# Fitting an antibody to an HK97 gp10 family phage protein

The surface this antibody covers is made mostly of loops and strands, with a small contribution from a helix. It belongs to an HK97 gp10 family phage protein from Actinomycetes, and it mixes positively charged arginines with polar groups and nonpolar patches. Nothing here is measured: every structure and every effect on binding is a computational prediction.

Target sequence: MPTYETLPRFAADLDRLTLEQRRKFRQTVAAFVEDLRAGGRFRAGLRVKRVQRATGIYELTWSMGTGPAGRATWQYGPARRPDTPHVIWRRIGTHDILTGP

Starting antibody Fv: VH: QVQLVQSGAEVKKPGASVKVSCKASGYTIADHDMNWMRQAPGQGLEWMGWIDPQQDSITYADKFQGRVTFTLDTSISTAYMELSRLRSDDTAVYYCARPSFPGQLQLAYWGQGTLVTVSS VL: DVVMTQSPLSLPVTLGQPASISCRSSQSVLSDDGLSYLHWYLQKPGQSPQLLIYLASYRASGVPDRFSGSGSGTDFTLKISRVEAEDVGVYYCMQVFQLPYTFGQGTKLEIK

Structure prediction before any mutation:
């Protein structure tokens, strides 16, 4: 089972989301964790990509229903358990988080 | 077991090109970045860049931009580094290496190295 | 470019004694995630480099616990608590914080 932690900025970003946006993120995280456990071959719908000019930082994208797509930035961190991925969640919001990922 | 096996030593004249292969086994080559380094005789290590097959992107160190090309043939699990317009100071052992995890540069798996000698 | 400066460049050590290698970066390699993006490698004679320590202080798989890394930002240390014959080789630090990624010039450890 992958482990995770969050940066303080992520917690602040998360507090700015509506309850529905948080629910959609939780569904997205479930899919993300499933693919991470399967070796990190992420399904196309998550749109996992490297962030330009931010080495080691990735983004993922999901539909919020109406309005701009949701985005979160993340990275791999030092393993907390042997041979187990560890994720550091950095930002969550919309496209605007990419100015400070 | 992850293994990276490189092509054999090469001797080249100035102005020529060299293409070094790096055959991967024990993992799916398209799942991890491939990094290239070199080491001149009696000298330290120099990072040349990487190819990211998941993002279809390549990063070259500025020093090599315009002279180096990284490619990948996933059908035969092989990465390639080609260096053109060779000079005598390109004489070095060239290494491929793969990180422990995607998106990181702690290079846990290294090829055995390929000596490229450039002499007139 | 970030310049990585190692000291000493040559380190003769008696078997069973401790050894310490310093690596300094010309700019901080500490990220906003609290991690310093610095790795240590050993290149034994006639071999490819092997990873020892990543992110300043995390020991790579299979590396004996006599190896440890410390430091943050610009000043880093690799320590070997009791040097063994198999520890002979050249030790390199590498920063992976800012392009181009750069290595230190190396520290050659020898048994005297």
């Amino acid at each position: 089972m992958p482990t995770y932690e969050t940066l303080p900025r992520f917690a602040a970003d998360l507090d700015r989301l509506t309850l529905e946006q948080r629910r959609k993120f939780r569904q997205t995280v479930a899919a993300f964790v499933e693919d991470l456990r399967a070796g990190g071959r992420f399904r196309a719908g998550l749109r996992v990509k490297r962030v330009q000019r931010a080495t080691g930082i990735y983004e993922l994208t999901w539909s919020m229903g109406t309005g701009p797509a949701g985005r979160a930035t993340w990275q791999y961190g030092p393993a907390r358990r042997p041979d187990t991925p560890h994720v550091i969640w950095r930002r969550i919001g919309t496209h605007d988080i990419l100015t400070g990922p | 077991q992850v293994q990276l096996v490189q092509s054999g030593a090469e001797v080249k004249k100035p102005g020529a090109s060299v293409k070094v292969s790096c055959k991967a086994s024990g993992y799916t080559i398209a799942d991890h970045d491939m990094n290239w380094m070199r080491q001149a005789p009696g000298q330290g290590l120099e990072w040349m860049g990487w190819i990211d097959p998941q993002q279809d992107s390549i990063t070259y160190a500025d020093k090599f931009q315009g002279r180096v090309t990284f490619t990948l043939d996933t059908s035969i699990s092989t990465a390639y580094m080609e260096l053109s317009r060779l000079r005598s100071d390109d004489t070095a052992v060239y290494y491929c290496a793969r990180p422990s995890f995607p998106g990181q540069l702690q290079l846990a798996y290294w090829g055995q190295g390929t000596l490229v000698t450039v002499s007139s | 470019d970030v310049v990585m400066t190692q000291s000493p460049l040559s380190l003769p050590v008696t078997l069973g004694q401790p050894a310490s290698i310093s690596c300094r970066s010309s700019q901080s390699v500490l990220s906003d995630d609290g991690l310093s993006y610095l790795h240590w490698y050993l290149q034994k004679p006639g071999q490819s480099p092997q990873l020892l320590i990543y992110l300043a202080s995390y020991r790579a798989s299979g590396v004996p616990d006599r190896f440890s890394g410390s430091g943050s930002g610009t000043d880093f240390t690799l320590k070997i608590s009791r040097v063994e014959a198999e520890d002979v080789g050249v030790y390199y630090c590498m920063q992976v914080f800012q392009l181009p990624y750069t290595f230190g010039q190396g520290t050659k450890l020898e048994i005297k």

The prefixes H: and L: mark the binder's heavy and light chains, and target residues have no prefix. Numbering runs sequentially along each chain.

In the starting design, H:Asp31 forms a salt bridge with Arg41, while H:Asp33 and H:Asp52 pair with Arg50. CDR-H3 lies against Tyr76. The light chain gathers around Gln75 and Pro78 and also reaches Thr55 and Arg90. Each mutant is made from the best design so far and compared with it.

## 1. L:D33S

What happens to affinity when L:D33S is introduced into CDR-L1? Predicted affinity rises, and the edit is kept.

L:Asp33 rests against Gln75 and hydrogen bonds to it. Serine preserves the bond and packs against Leu7 instead. Elsewhere, H:Phe101 gains contact with Pro85, and L:Tyr37 with Thr55. A small, neutral side chain may suit the neighborhood of the nonpolar Leu7 better than a carboxylate does.

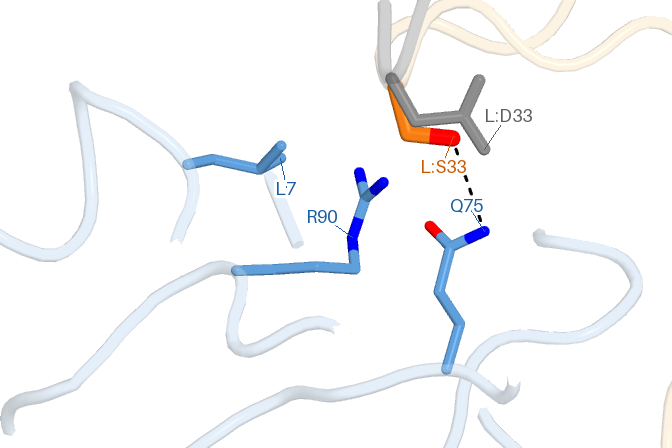
L:D33S beside Leu7, Gln75 and Arg90, with the old side chain gray, the new one orange and target residues blue. Throughout, dashed lines are the polar contacts of just the one model drawn; some don't hold up in repeat predictions, and the text doesn't count them.

## 2. L:Y54I

Is the framework edit L:Y54I positive, negative or null for affinity? Strongly negative, according to the prediction, so tyrosine stays.

L:Tyr54 lies against Pro78 and hydrogen bonds to the backbone of Ala79. Isoleucine makes no lasting contact with the target, and L:Tyr37 also loses Thr55. Shorter and without a ring or hydroxyl, isoleucine seems unable to do either of tyrosine's jobs.

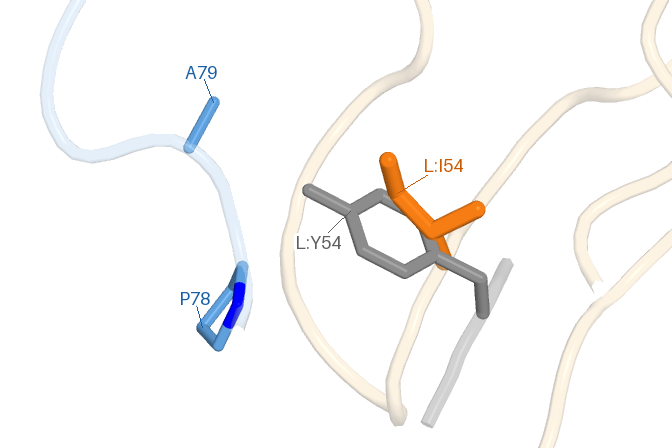
L:Y54I with the target's Pro78 and Ala79.

## 3. H:P102L

Would the H:P102L mutant bind more weakly than the best design so far, or more strongly? Probably neither: the two are predicted to be roughly equal, and proline is retained.

In CDR-H3, H:Pro102 touches Tyr76, whereas leucine touches Ala79. A hydrogen bond also appears between L:Ser61 and Asp83. This looks like an exchange of contacts with little net benefit.

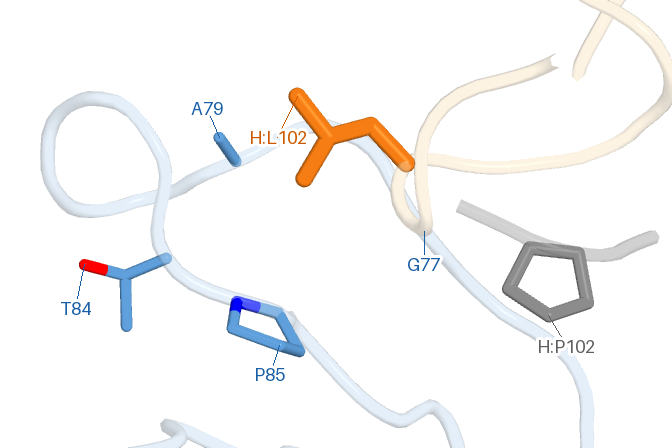
H:P102L near Gly77, Ala79, Thr84 and Pro85, with the old binder laid onto the new pose.

## 4. L:S33E

Should L:S33E go into an affinity-maturation round? No; it is predicted to undermine binding.

Glutamate keeps serine's contact with Leu7 and its hydrogen bond to Gln75, while adding packing against Gln75 and a salt bridge to Arg90. L:Asp32 gains a salt bridge to Arg9, although L:Tyr37 loses Thr55. These contacts do not readily explain the decline. Perhaps stripping water from a larger, charged side chain costs more than the bridges repay.

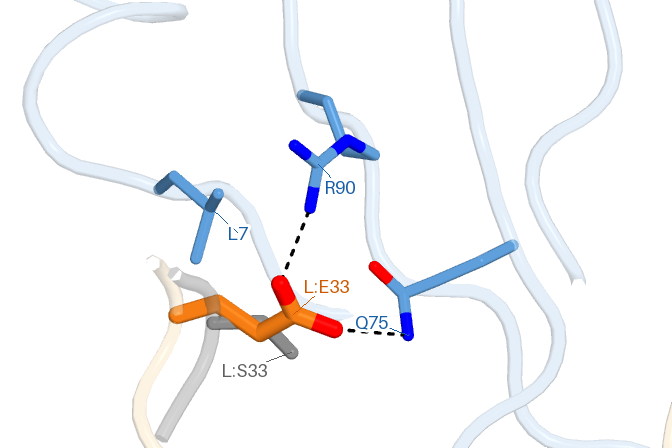
L:S33E with the target's Leu7, Gln75 and Arg90.

## 5. L:S33Q

How does L:S33Q affect the thermodynamic favorability of binding? It goes down in the model, so the edit is dropped.

Glutamine still reaches Leu7 but lacks serine's hydrogen bond to Gln75. Since glutamate keeps that bond and also fares worse, the length the two share may matter more than charge or the bond alone.

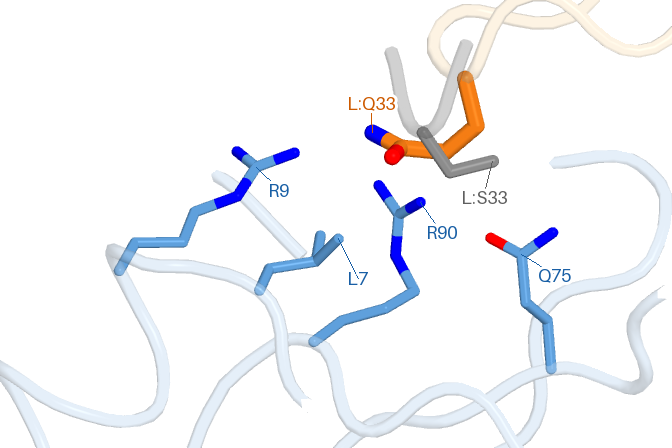
L:S33Q among Leu7, Arg9, Gln75 and Arg90.

## 6. L:L35K

What effect does L:L35K have on the binder's affinity? Computed affinity decreases sharply, and leucine remains.

From CDR-L1, L:Leu35 presses against Pro78. With lysine, the binder cannot be placed reliably, so its new contacts are unknown. One plausible reading is that a charged amine is a poor replacement for leucine beside a nonpolar proline ring.

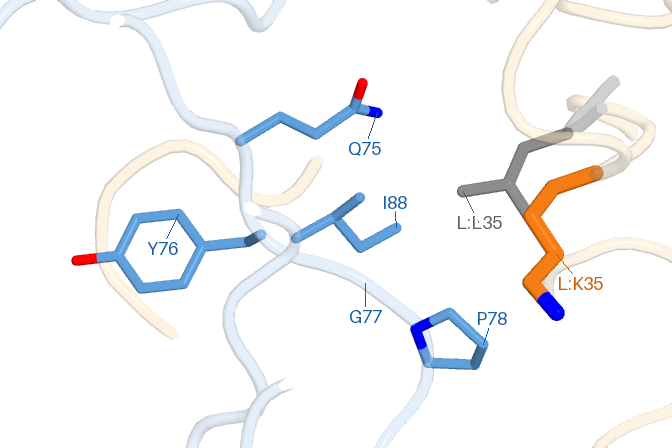
L:L35K near Gln75, Tyr76, Gly77, Pro78 and Ile88.

## 7. L:Y58F

What happens to affinity when CDR-L2 receives L:Y58F? Predicted affinity holds steady, and the edit is not carried forward.

Both tyrosine and phenylalanine rest against Pro78. They differ only by a hydroxyl, which suggests that this group contributes little here.

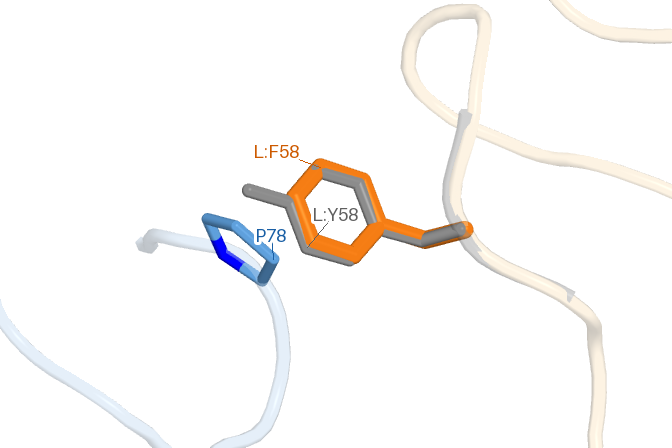
L:Y58F beside the target's Pro78.

## 8. L:S33P

Would you rate L:S33P as positive, negative or null for affinity? Positive, the model predicts, and this mutant becomes the best design so far.

Proline gives up serine's hydrogen bond to Gln75, keeps the contact with Leu7 and adds one with Ile88. Nearby, L:Tyr37 settles against Gly56. The compact ring appears to fit this hydrophobic patch well enough to outweigh the lost bond, and it may also steady CDR-L1 by restricting the backbone.

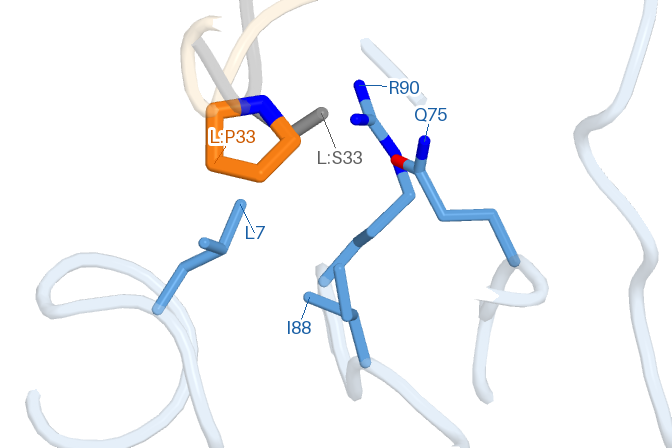
L:S33P among Leu7, Gln75, Ile88 and Arg90.

## 9. L:Y37R

Would L:Y37R make binding weaker or stronger than in the best design so far? Much weaker, by prediction, so it is set aside.

In CDR-L1, L:Tyr37 covers Gly56 and hydrogen bonds to Gln75. Arginine trades both for a hydrogen bond to the backbone of Thr55. H:Phe101 also leaves Leu36, Gly39 and Gly40 for Asp83 and Thr84, while H:Asp33 regains its starting salt bridge to Arg50. A flexible, charged chain seems a poor substitute for a flat ring against glycine.

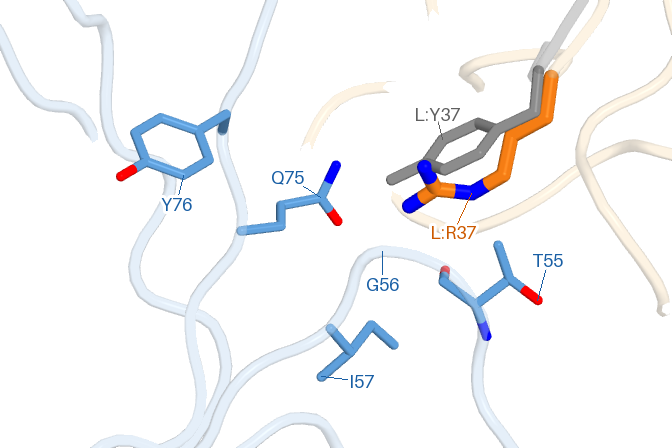
L:Y37R with Thr55, Gly56, Ile57, Gln75 and Tyr76.

## 10. L:P33W

Does L:P33W belong in an affinity-maturation round? No; it is expected to weaken binding severely.

Tryptophan touches Leu7 and Ile88, as proline does, and extends to Glu5. H:Phe101 again moves from Leu36, Gly39 and Gly40 to Asp83 and Thr84, and H:Asp33 pairs with Arg50. The bulky indole may alter how the antibody sits, which fits the poor showing of the longer side chains at this position.

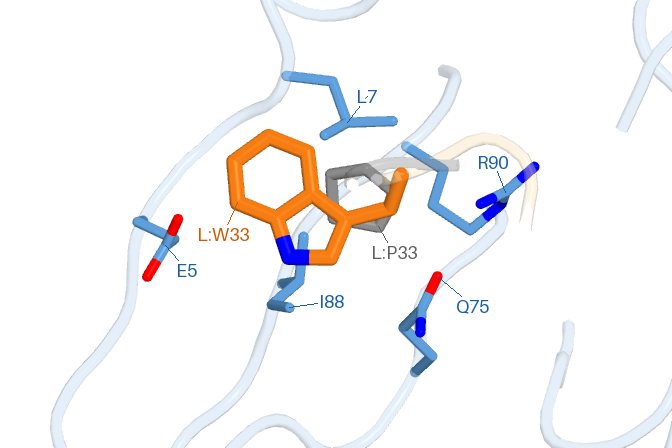
L:P33W among Glu5, Leu7, Gln75, Ile88 and Arg90.

## 11. L:S61N

How is the favorability of binding affected by L:S61N? It is essentially unaffected in the prediction, so serine stays.

L:Ser61, in CDR-L2, only grazes Asp83, whereas asparagine hydrogen bonds to it. The new bond may simply replace ones that both groups would otherwise make with water.

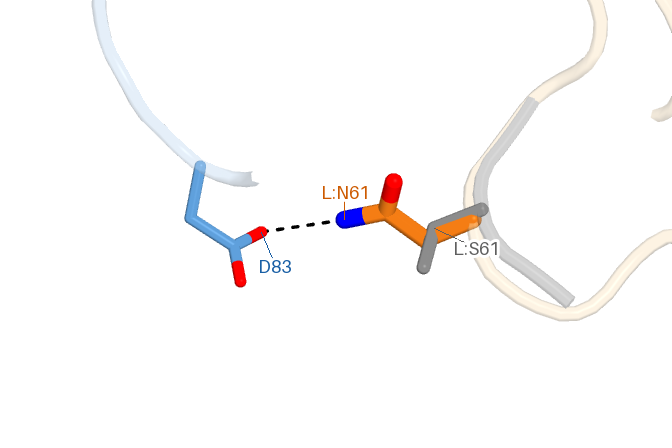
L:S61N beside the target's Asp83.

## 12. L:Y37S

How would you judge the effect of L:Y37S on affinity? Modelled affinity decreases, and tyrosine is kept.

Serine loses the contact with Gly56 and the hydrogen bond to Gln75, and finds no stable partner on the target. H:Phe101 and H:Asp33 change contacts just as they do with L:Y37R. With both a long and a short replacement doing worse, this position appears to depend on tyrosine's shape and reach.

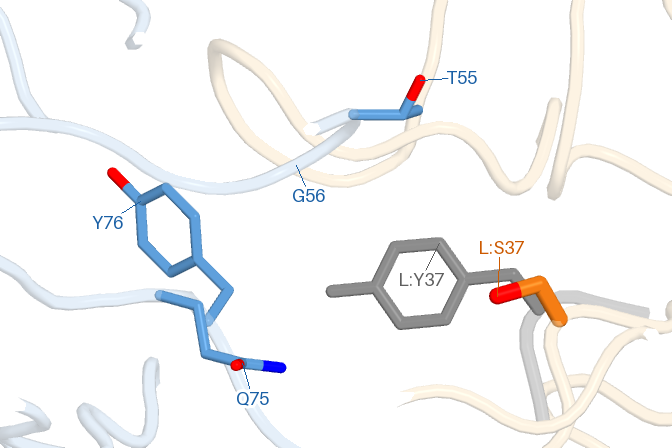
L:Y37S near Thr55, Gly56, Gln75 and Tyr76.

## 13. L:Y101F

What happens to affinity when L:Y101F enters CDR-L3? Predicted affinity rises, and the edit joins L:Pro33 in the best design so far.

Before the edit, L:Tyr101 only brushes Thr55; phenylalanine packs against it. L:Ser31 also gains a hydrogen bond to Gln75. Removing the hydroxyl may let the ring settle closer to the threonine without burying a polar group.

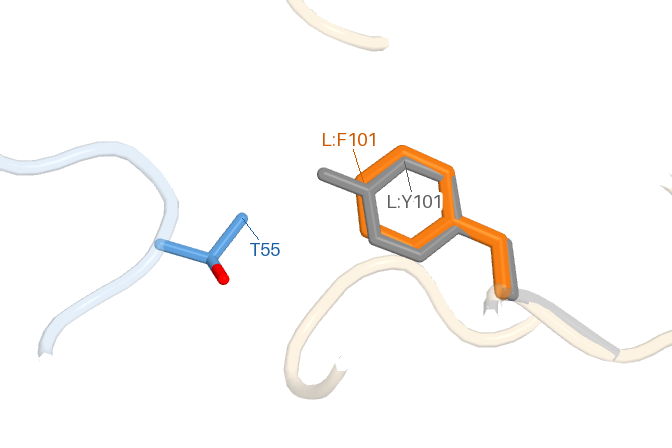
L:Y101F beside the target's Thr55.

## 14. H:L105H

Is H:L105H, in CDR-H3, positive, negative or null for affinity? The computed effect is strongly negative, so leucine stays.

H:Leu105 lightly touches Arg50, Thr55 and Gly56, while histidine skims Arg53 and Ala54. H:Pro102 gains packing against Tyr76, and H:Gly103 and H:Gln104 bond to the backbones of Gly56 and Tyr76, respectively. However, H:Gln54 lets go of Gly40 and Arg41, and H:Phe101 loses Leu36. Leucine's faint direct contacts hardly account for so large a drop; it may instead help shape the loop.

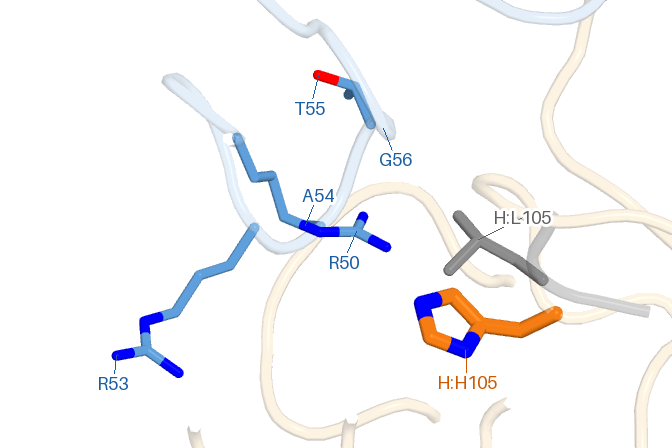
H:L105H with Arg50, Arg53, Ala54, Thr55 and Gly56.

## 15. L:Y54M

Would the L:Y54M mutant bind more weakly or more strongly than the best design so far? More weakly, the model predicts, and the edit is left out.

Like isoleucine, methionine maintains neither tyrosine's packing against Pro78 nor its hydrogen bond to the Ala79 backbone. L:Ser31 also loses its bond to Gln75. Hydrophobic character alone seems insufficient at this framework position.

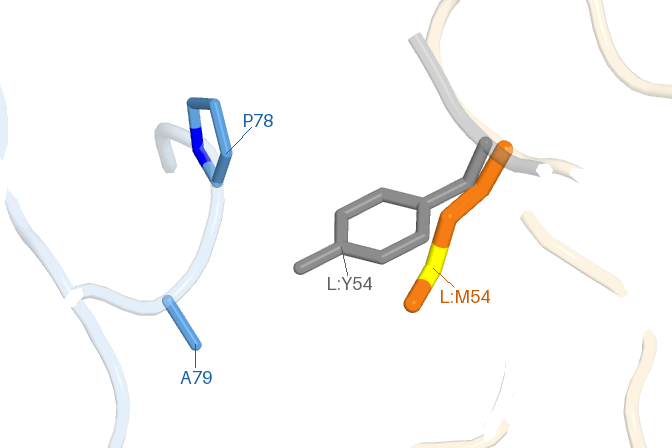
L:Y54M with the target's Pro78 and Ala79.

## The resulting design

The best design overall carries L:D33P, reached by way of serine, and L:Y101F. It is predicted to bind far better than the starting antibody, and its interface is modelled with confidence. In this complex, L:Pro33 rests against Gln75 and Ile88, and L:Phe101 against Thr55.

Its sequence: VH: QVQLVQSGAEVKKPGASVKVSCKASGYTIADHDMNWMRQAPGQGLEWMGWIDPQQDSITYADKFQGRVTFTLDTSISTAYMELSRLRSDDTAVYYCARPSFPGQLQLAYWGQGTLVTVSS VL: DVVMTQSPLSLPVTLGQPASISCRSSQSVLSDPGLSYLHWYLQKPGQSPQLLIYLASYRASGVPDRFSGSGSGTDFTLKISRVEAEDVGVYYCMQVFQLPFTFGQGTKLEIK

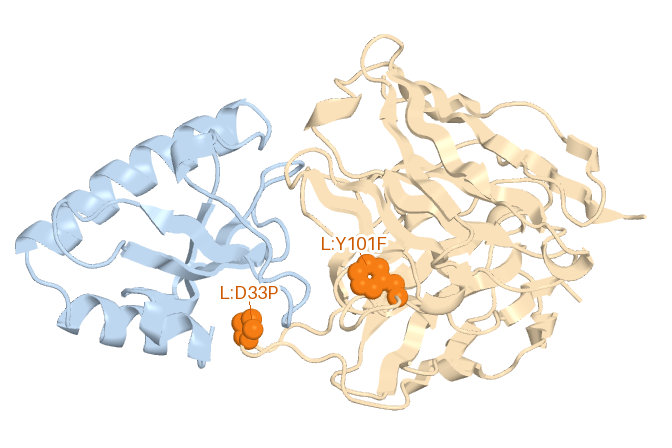
The whole final complex, with the target pale blue, the binder pale orange and side chains that differ from the start as orange spheres.

## What this target wants from a binder

Around Pro78, the predictions favor aromatic and nonpolar side chains: L:Leu35, L:Leu55, either tyrosine or phenylalanine at L:58, and L:Tyr54, which also bonds to the Ala79 backbone. They favor tyrosine at L:37 to span Gly56 and Gln75, and phenylalanine at L:101 against Thr55. At L:33, they prefer something compact and uncharged, with proline ahead of serine.

In the modelled heavy chain, H:Asp31, H:Asp33 and H:Asp52 meet the charges of Arg41 and Arg50, and H:Trp50 lies against Arg50. H:Gln54 and H:Gln55 bond to the target backbone, while H:Phe101 covers a patch that includes Leu36, Tyr76 and Pro85. These positions are not varied, so their value is inferred from contacts alone.

The predictions argue against long or bulky side chains at L:33, positive charges at L:35 and L:37, histidine in place of H:Leu105, and removal of the ring at L:37 or L:54. They favor a close fit of shape over an added salt bridge or hydrogen bond for its own sake.